# Designing a minibinder against an archaeal DUF1947 domain-containing protein

The target is a DUF1947 domain-containing protein from Archaea.

Target sequence: MARAGRELKLKGRHRLKEKEARRILEGLKENFGIELEEESLDIARLGEVEVILSRKEPLLFRRPGEVWVPTLYLLLKHPEAKRRVTVDMGGVKAVSGGANVMAPGVVDCYREVKEGDIVWVADERHGRPLAVGVALMDSEKMVRERRGVAVKSLHHVGDRIWEIGAETS

Starting minibinder sequence: PPPPLSPEELRLIRRYAELLHDGEAGSAAAREARESFRQVMARHGVPVDDGTSPYEAVERLRAKHPAQKEKLDQILLLLIPLQ

The two are predicted to dock like this:
Amino acid sequence: MARAGRELKLKGRHRLKEKEARRILEGLKENFGIELEEESLDIARLGEVEVILSRKEPLLFRRPGEVWVPTLYLLLKHPEAKRRVTVDMGGVKAVSGGANVMAPGVVDCYREVKEGDIVWVADERHGRPLAVGVALMDSEKMVRERRGVAVKSLHHVGDRIWEIGAETS
Amino acid sequence: PPPPLSPEELRLIRRYAELLHDGEAGSAAAREARESFRQVMARHGVPVDDGTSPYEAVERLRAKHPAQKEKLDQILLLLIPLQ
């Protein structure tokens, strides 16, 4: 079966304006504690999604009018980023494949997470990012609730955003 | 110090990880990719047999090549579901 996004290509790639780049960098620092090292950022479209890139690596994406979402490529560079949700090993396969995070699978949650926040999901054993999504519960509920969806998945390994950076040439 | 992984070697390792991630472990493509993976890993001092976890093999390779950790971490993400 072909991977998601193989039939779509980036369009309209151009250099992100300096003022816009500064706003994005400020948001990353505020929300995730990420200080981005790339100084030259481009913006492009993949279908209805806007993507911010450095060279071949997608760092952020969003639907127009929504907030910027960090990619797994960016989170790999920042393992101490804020807004981490840790899941038990029983949920890793499903979440890596794009499933939502169910509350019983949550082991830990960054203390300042609120409902509606963009969060990233890591496995308990290795601490590696599996997915990025929207918190549907705040940090206290996430670890206390034994039912319901804790994180709605937006981005996972092997999806169309991932495929942008998978090209090696 | 071990020689760095070449771009072709990284591509071969990644190809096998992608086939495993896509559920194609039993395919002819995966058998060919597994042999290439094994040869690359052996060249870099990471022996792989039928009992060796691909994830753990790539982790050992990453430890030998810290300057190339970014690409190897991406490959590890493809292999996490196998753990």

Every structure and every binding outcome described here comes from prediction, not measurement.

## Trial 1: positions 55, 70 and 83

The binder is changed by Y to N at position 55, E to R at position 70 and Q to R at position 83. What follows for predicted binding is impairment. In the starting design, binder Y55 on helix 3 hydrogen-bonds to target H126 and R128, binder E70 on helix 4 pairs with target K77, and the terminal Q83 has no stable partner. The variant cannot be placed reliably on the target, so the lost ring and reversed charge are only possible causes.

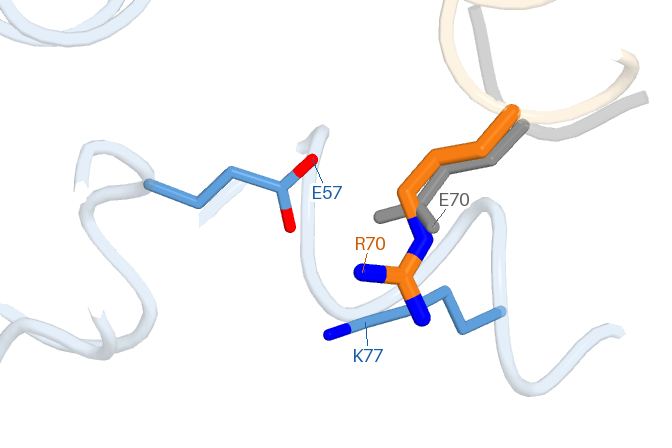
E to R at position 70 near target E57 and K77, with the old side chain gray, the new one orange and target residues blue. Here and below, any dashes link polar atoms that lie close in one sampled model; the text counts only contacts that most of the models share.

## Trial 2: positions 70, 73 and 74

Carrying E to D at position 70, D to N at position 73 and Q to V at position 74, the binder forms a weaker predicted interaction than the running best. Binder D73 normally makes a salt bridge with target R128, while Q74 hydrogen-bonds to target E57 and rests against target Y73 and W162. No dependable pose emerges, but asparagine lacks the charge, valine lacks the polar tip, and aspartate at 70 may fall short of target K77.

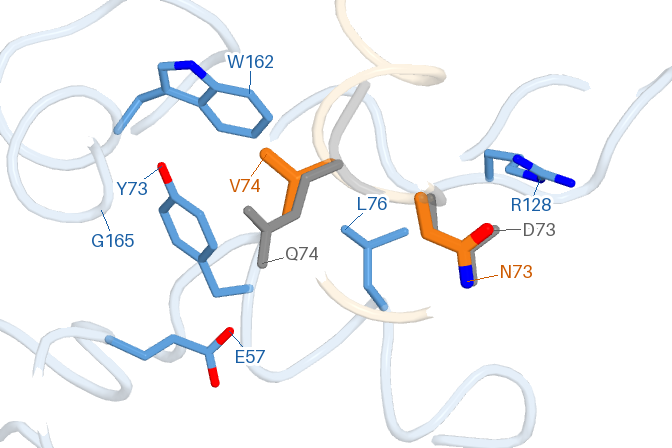
Q to V at position 74 and D to N at position 73, with target E57, Y73, L76, R128 and W162.

## Trial 3: position 73

The computed verdict on D to W at position 73 is greatly reduced binding. The binder's small aspartate fits against target L76 while pairing with target R128. Tryptophan is neutral and much larger, so it probably sacrifices the attraction and crowds the site, although its placement is too uncertain to confirm this.

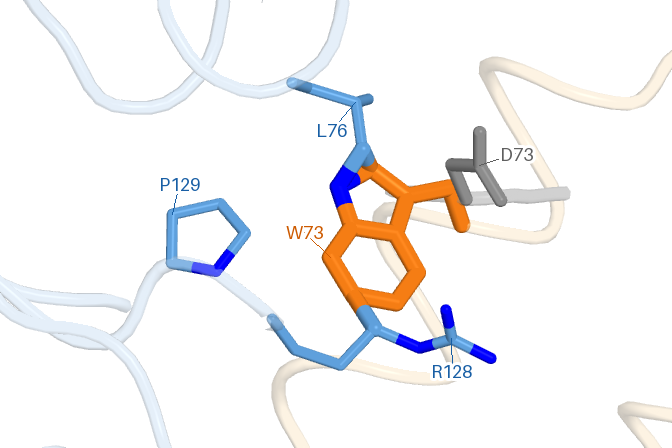
D to W at position 73, with target L76, R128 and P129.

## Trial 4: positions 71, 80 and 81

The combination of K to R at position 71, I to V at position 80 and P to G at position 81 is predicted to enhance affinity greatly, and becomes the running best. Binder V80 keeps isoleucine's packing against target R128 and L130 and adds V92. Where proline pressed on target K93 and S96, G81 only grazes V92 and K93. Binder R71 brushes target S169, whereas lysine had no lasting contact.

Elsewhere, binder H21 gains a hydrogen bond to the backbone of target V157, Y55 settles against target R128, and Q83 meets target M89. A less bulky, more flexible end to helix 4 may let the binder seat better, but no single substitution can be credited.

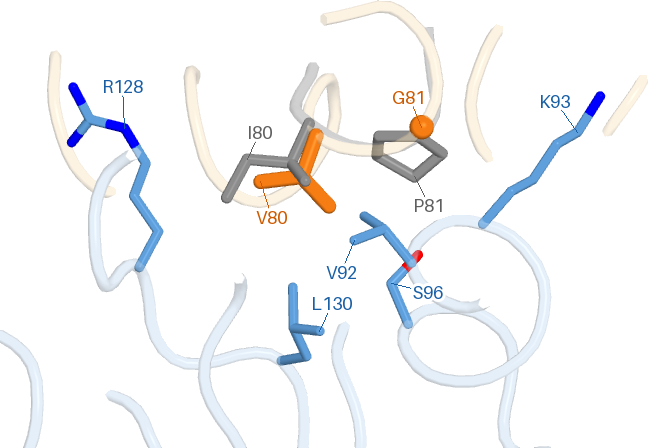
I to V at position 80 and P to G at position 81, with target V92, K93, S96, R128 and L130.

## Trial 5: positions 73, 77 and 83

With D to I at position 73, L to T at position 77 and Q to R at position 83, modelled affinity declines sharply relative to the running best. Binder L77 nestles among target L76, R128, P129, V157 and W162, and binder Q83 hydrogen-bonds to target D123 and H126. The variant has no trustworthy pose. Threonine plausibly underfills the largely nonpolar pocket, isoleucine cannot form the salt bridge with target R128, and arginine may disturb the terminal hydrogen bonds.

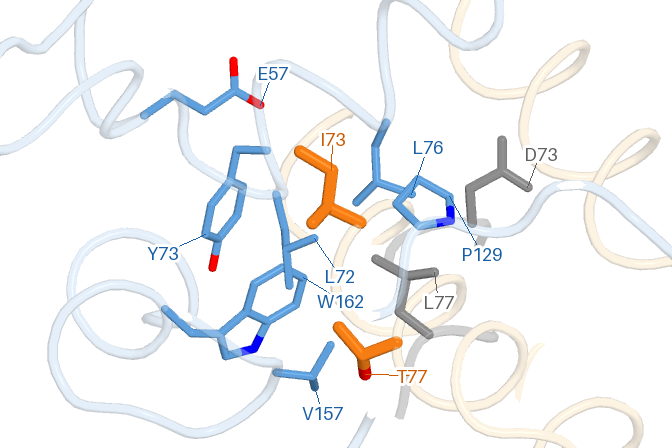
L to T at position 77 and D to I at position 73, with target residues including L76, P129, V157 and W162.

## Trial 6: positions 14, 18 and 59

There is reason to expect that R to A at position 14, E to I at position 18 and E to F at position 59 make binding much weaker. On helix 1, binder R14 lies against target A166 and E18 skims target R3, while E59 on helix 3 pairs with target R128. The new contacts are unresolved. Losing that charge pair is one plausible cost of making these positions nonpolar.

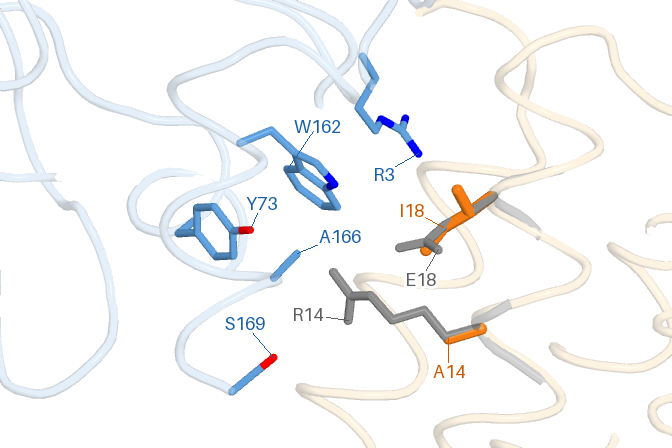
R to A at position 14 and E to I at position 18, overlaid on the earlier design's pose, with target R3, Y73, W162, A166 and S169.

## Trial 7: positions 59, 71 and 83

The binder is changed by E to I at position 59, R to F at position 71 and Q to K at position 83. Severe impairment of predicted binding follows, with no convincing bound arrangement. Isoleucine cannot keep the salt bridge with target R128, phenylalanine removes a charge near target S169, and lysine cannot both donate and accept hydrogen bonds as glutamine can beside target D123 and H126. Any of these could contribute.

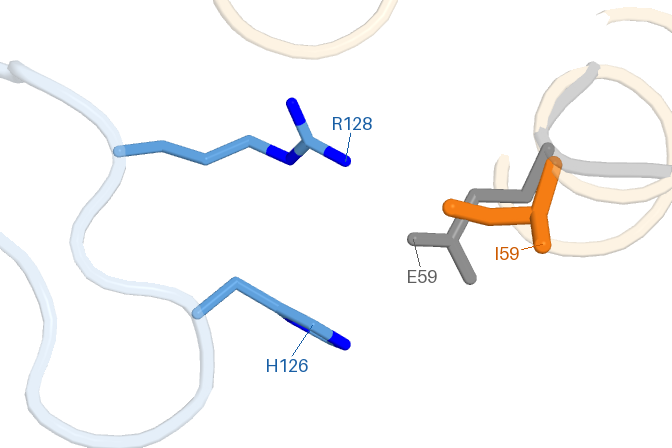
E to I at position 59, overlaid on the earlier design's pose, with target H126 and R128.

## Trial 8: position 55

Carrying Y to A at position 55, the binder forms a far weaker modelled interaction than the running best. Tyrosine offers both packing and hydrogen bonds to target H126 and R128, and alanine reaches neither. Binder D73 and V80 also lose their hold on target R128, and binder D22 parts from target R3. The ring therefore seems to position R128 for its other partners.

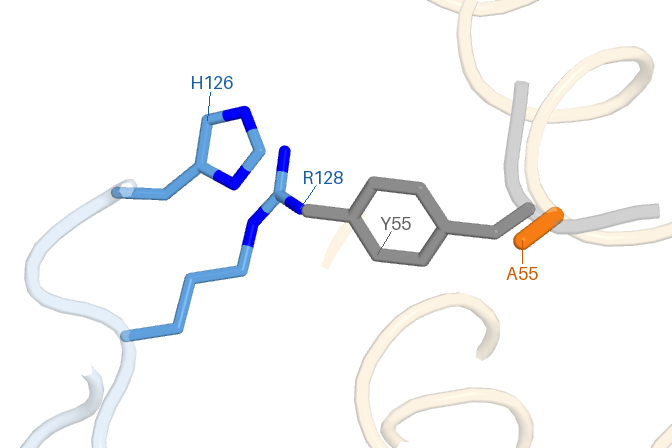
Y to A at position 55, with target H126 and R128.

## Trial 9: position 71

The predicted verdict on R to T at position 71 is greatly reduced binding. Arginine's glancing contact with target S169 does not explain so large a loss, and the variant yields no reliable pose. The positive charge may matter, or threonine, which branches next to the backbone, may destabilize helix 4.

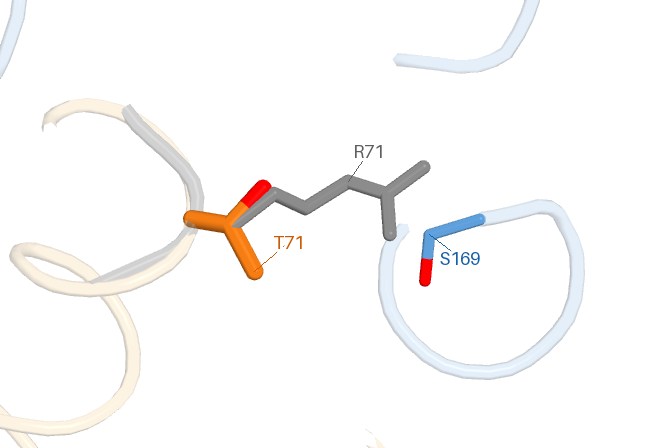
R to T at position 71, overlaid on the earlier design's pose, with target S169.

## Trial 10: position 70

E to Y at position 70, compared with the running best, is predicted to enhance affinity, and is carried forward. Before the substitution, the binder's glutamate sits close to the like charge of target E57. Tyrosine instead hydrogen-bonds to E57 and lays its ring against target E57, L76 and K77. Replacing repulsion with a polar bond and packing probably accounts for the gain, even though binder R14 loosens from target A166.

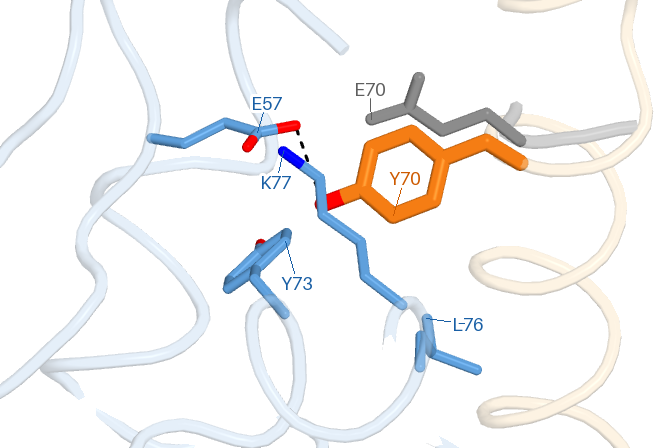
E to Y at position 70, with target E57, Y73, L76 and K77.

## Trial 11: positions 22, 70 and 81

With D to R at position 22, Y to E at position 70 and G to I at position 81, computed affinity falls far below that of the running best. Binder R22 loses aspartate's salt bridge with target R3, and E70 again faces the negative charge of target E57. Binder I81 leans on target K93 more than glycine does, but V80 slips off target R128. Undoing the tyrosine likely explains part of the decline.

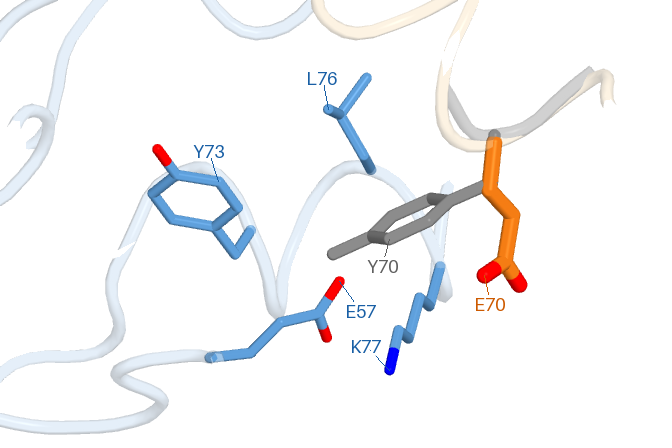
Y to E at position 70, with target E57, Y73, L76 and K77.

## Trial 12: positions 59, 71 and 76

There is reason to expect that E to T at position 59, R to L at position 71 and L to R at position 76 make binding much weaker. Binder T59 and L71 lose contact with target R128 and S169 respectively, and binder residue 76 moves from target R128 to target L76. The whole pose shifts. New salt bridges, from binder K69 to target E37 and binder D73 to target K77, apparently fail to compensate.

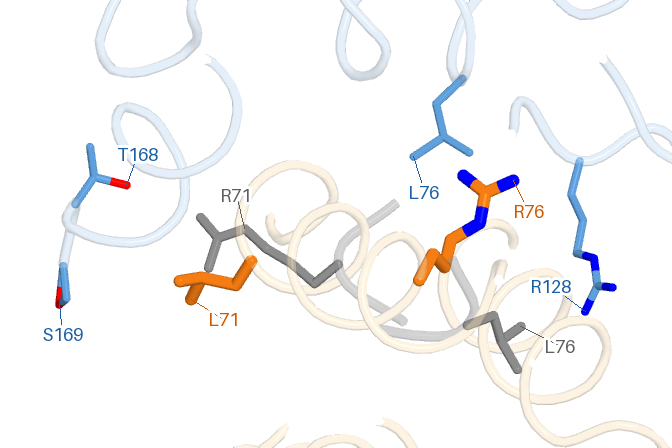
L to R at position 76 and R to L at position 71, with target L76, R128, T168 and S169.

## Trial 13: position 71

The binder is changed by R to K at position 71. The prediction is essentially no net effect on binding, and the running best keeps arginine. Binder R71 now rests against target S169, while lysine finds no steady partner. That contact thus appears dispensable, and the useful feature may be the long, positively charged side chain common to both.

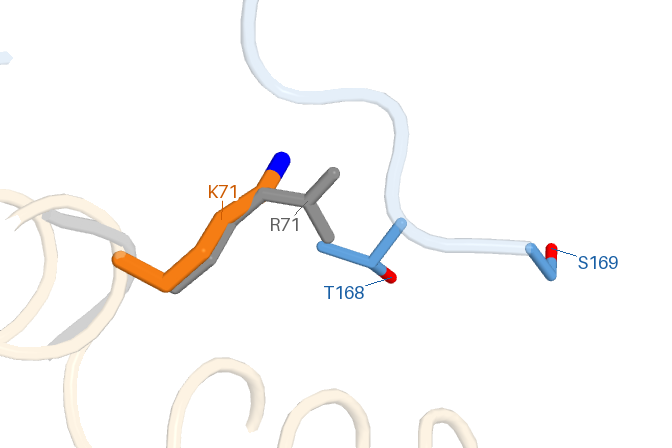
R to K at position 71, with target T168 and S169.

## Trial 14: positions 14, 77 and 80

Carrying R to L at position 14, L to Y at position 77 and V to Q at position 80, the binder forms a far weaker predicted interaction than the running best. Binder R14 only skirts target W162 and A166, whereas L77 fills the central pocket and V80 lies against target V92, R128 and L130. Tyrosine may be too large and glutamine too polar for these sites, though no firm pose is available to show it.

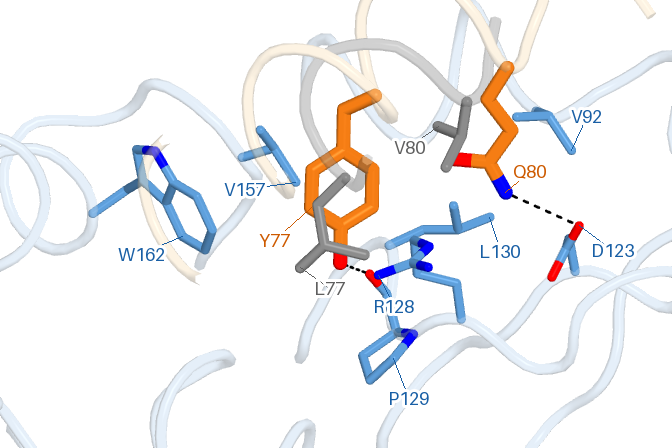
L to Y at position 77 and V to Q at position 80, with target residues including V92, R128, L130, V157 and W162.

## Trial 15: position 71

The computed verdict on R to I at position 71 is greatly reduced binding. Isoleucine loses the contact with target S169, and binder E18 and D22 both disengage from target R3. Since lysine is tolerated without touching S169, the likelier cause is something isoleucine shares with threonine: no charge, or branching next to the backbone.

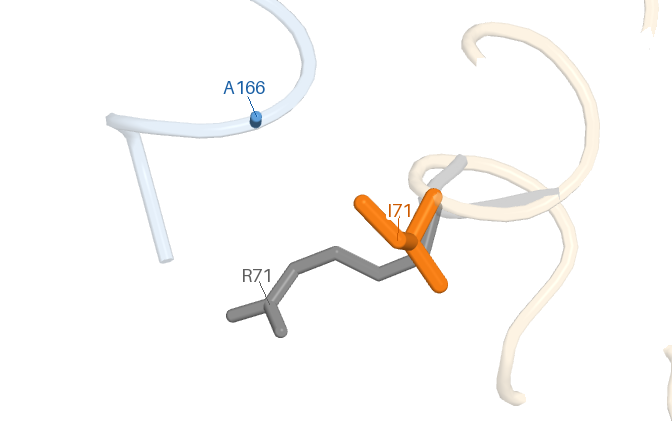
R to I at position 71, with the old binder overlaid on the new pose and target A166 drawn.

## Trial 16: positions 70, 73 and 77

Together, Y to S at position 70, D to N at position 73 and L to V at position 77 are predicted to reduce affinity greatly. The variant's position on the target is uncertain. Serine lacks the ring that covers target E57, L76 and K77, asparagine lacks the charge that attracts target R128, and valine has less reach toward target V157 and W162. Their separate costs cannot be told apart.

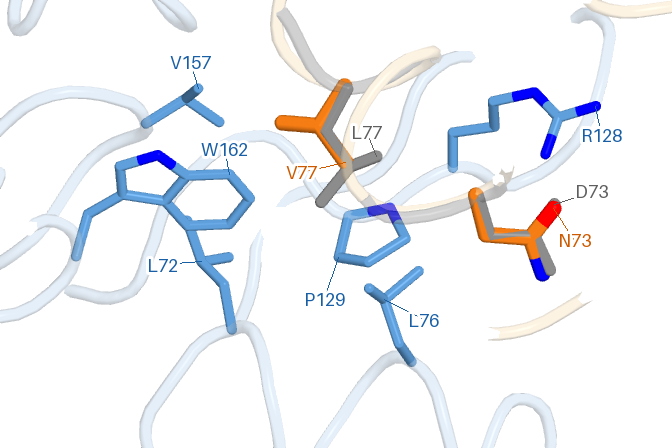
L to V at position 77 and D to N at position 73, overlaid on the earlier design's pose, with target L72, L76, R128, P129, V157 and W162.

## Trial 17: positions 18, 74 and 78

With E to R at position 18, Q to K at position 74 and L to Y at position 78, modelled affinity improves, and this variant becomes the running best. Where glutamate touched target R3 and sat near the like charge of target E163, binder R18 forms salt bridges with target E163 and E167. Binder K74 keeps glutamine's packing against target Y73 and W162, and adds contact with target L76, a salt bridge with E57 and a hydrogen bond to T168. Binder Y78 covers target V157 and W162 as leucine does, and also hydrogen-bonds to W162.

Binder R14 now pairs with target E167 too. Better matching of this acidic surface seems to outweigh losses elsewhere, including the salt bridge from binder D22 to target R3, although no substitution is tested alone.

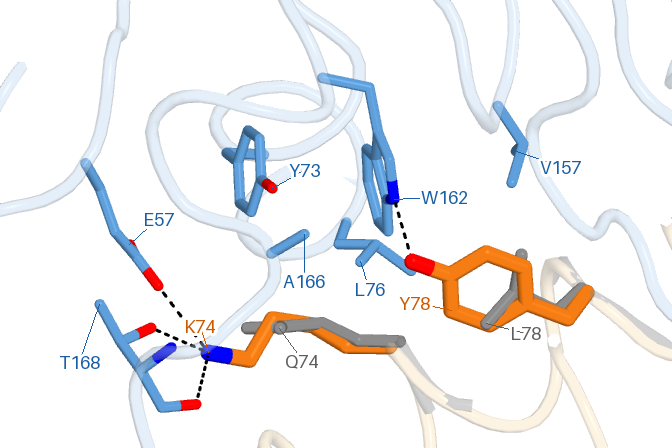
Q to K at position 74 and L to Y at position 78, with target E57, Y73, L76, V157, W162, A166 and T168.

## Trial 18: positions 18, 59 and 81

There is reason to expect that R to H at position 18, E to K at position 59 and G to R at position 81 make binding weaker. Binder H18 loses the salt bridges with target E163 and E167, and K59 trades the one with target R128 for packing and a hydrogen bond at target H126. Binder R81 lies against target K93, itself positive. The new contacts probably do not repay the lost charge pairs.

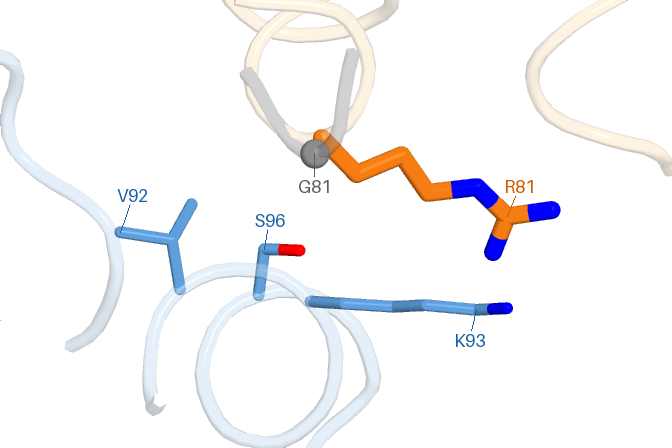
G to R at position 81, with target V92, K93 and S96.

## The final design

The best design overall comes from trial 17 and is predicted to bind far better than the start, with a confidently modelled interface. It accumulates R71, V80 and G81 from trial 4, Y70 from trial 10, and R18, K74 and Y78 from trial 17.

Final sequence: PPPPLSPEELRLIRRYARLLHDGEAGSAAAREARESFRQVMARHGVPVDDGTSPYEAVERLRAKHPAQKYRLDKILLYLVGLQ

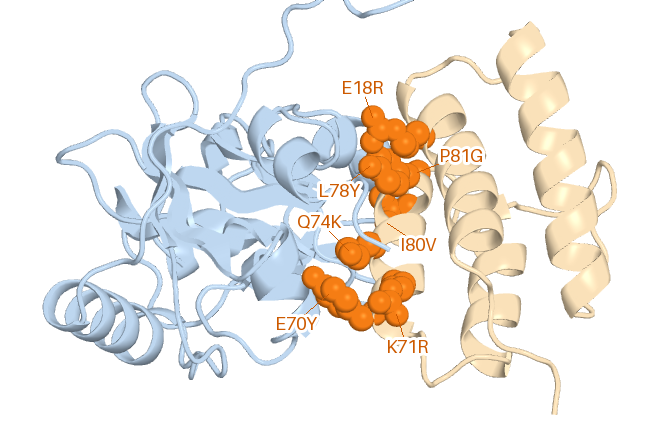
The whole final complex, with the target pale blue, the binder pale orange and side chains that differ from the start as orange spheres.

## What this target wants from a binder

The predictions favor a binder that surrounds target R128 with a tyrosine at 55 and acidic side chains at 59 and 73. Beside these, helix 4 supplies the nonpolar center: leucine at 77 and tyrosine at 78 against target V157 and W162, and valine at 80 against target V92 and L130. Glycine at 81 may help binder Q83 reach target D123 and H126.

Toward the target's acidic residues, the predictions favor hydrogen-bond donors and positive charges: binder Y70 and K74 for E57, R18 for E163, and both R14 and R18 for E167. Binder position 71 accepts arginine or lysine.

The clearest things to avoid, each tested alone, are alanine at 55, tryptophan at 73, threonine or isoleucine at 71, and glutamate in place of tyrosine at 70. With less certainty, because the substitutions come in groups, the predictions also disfavor removing the acid at 59, changing the size or polarity of leucine at 77, and placing a positive side chain at 83.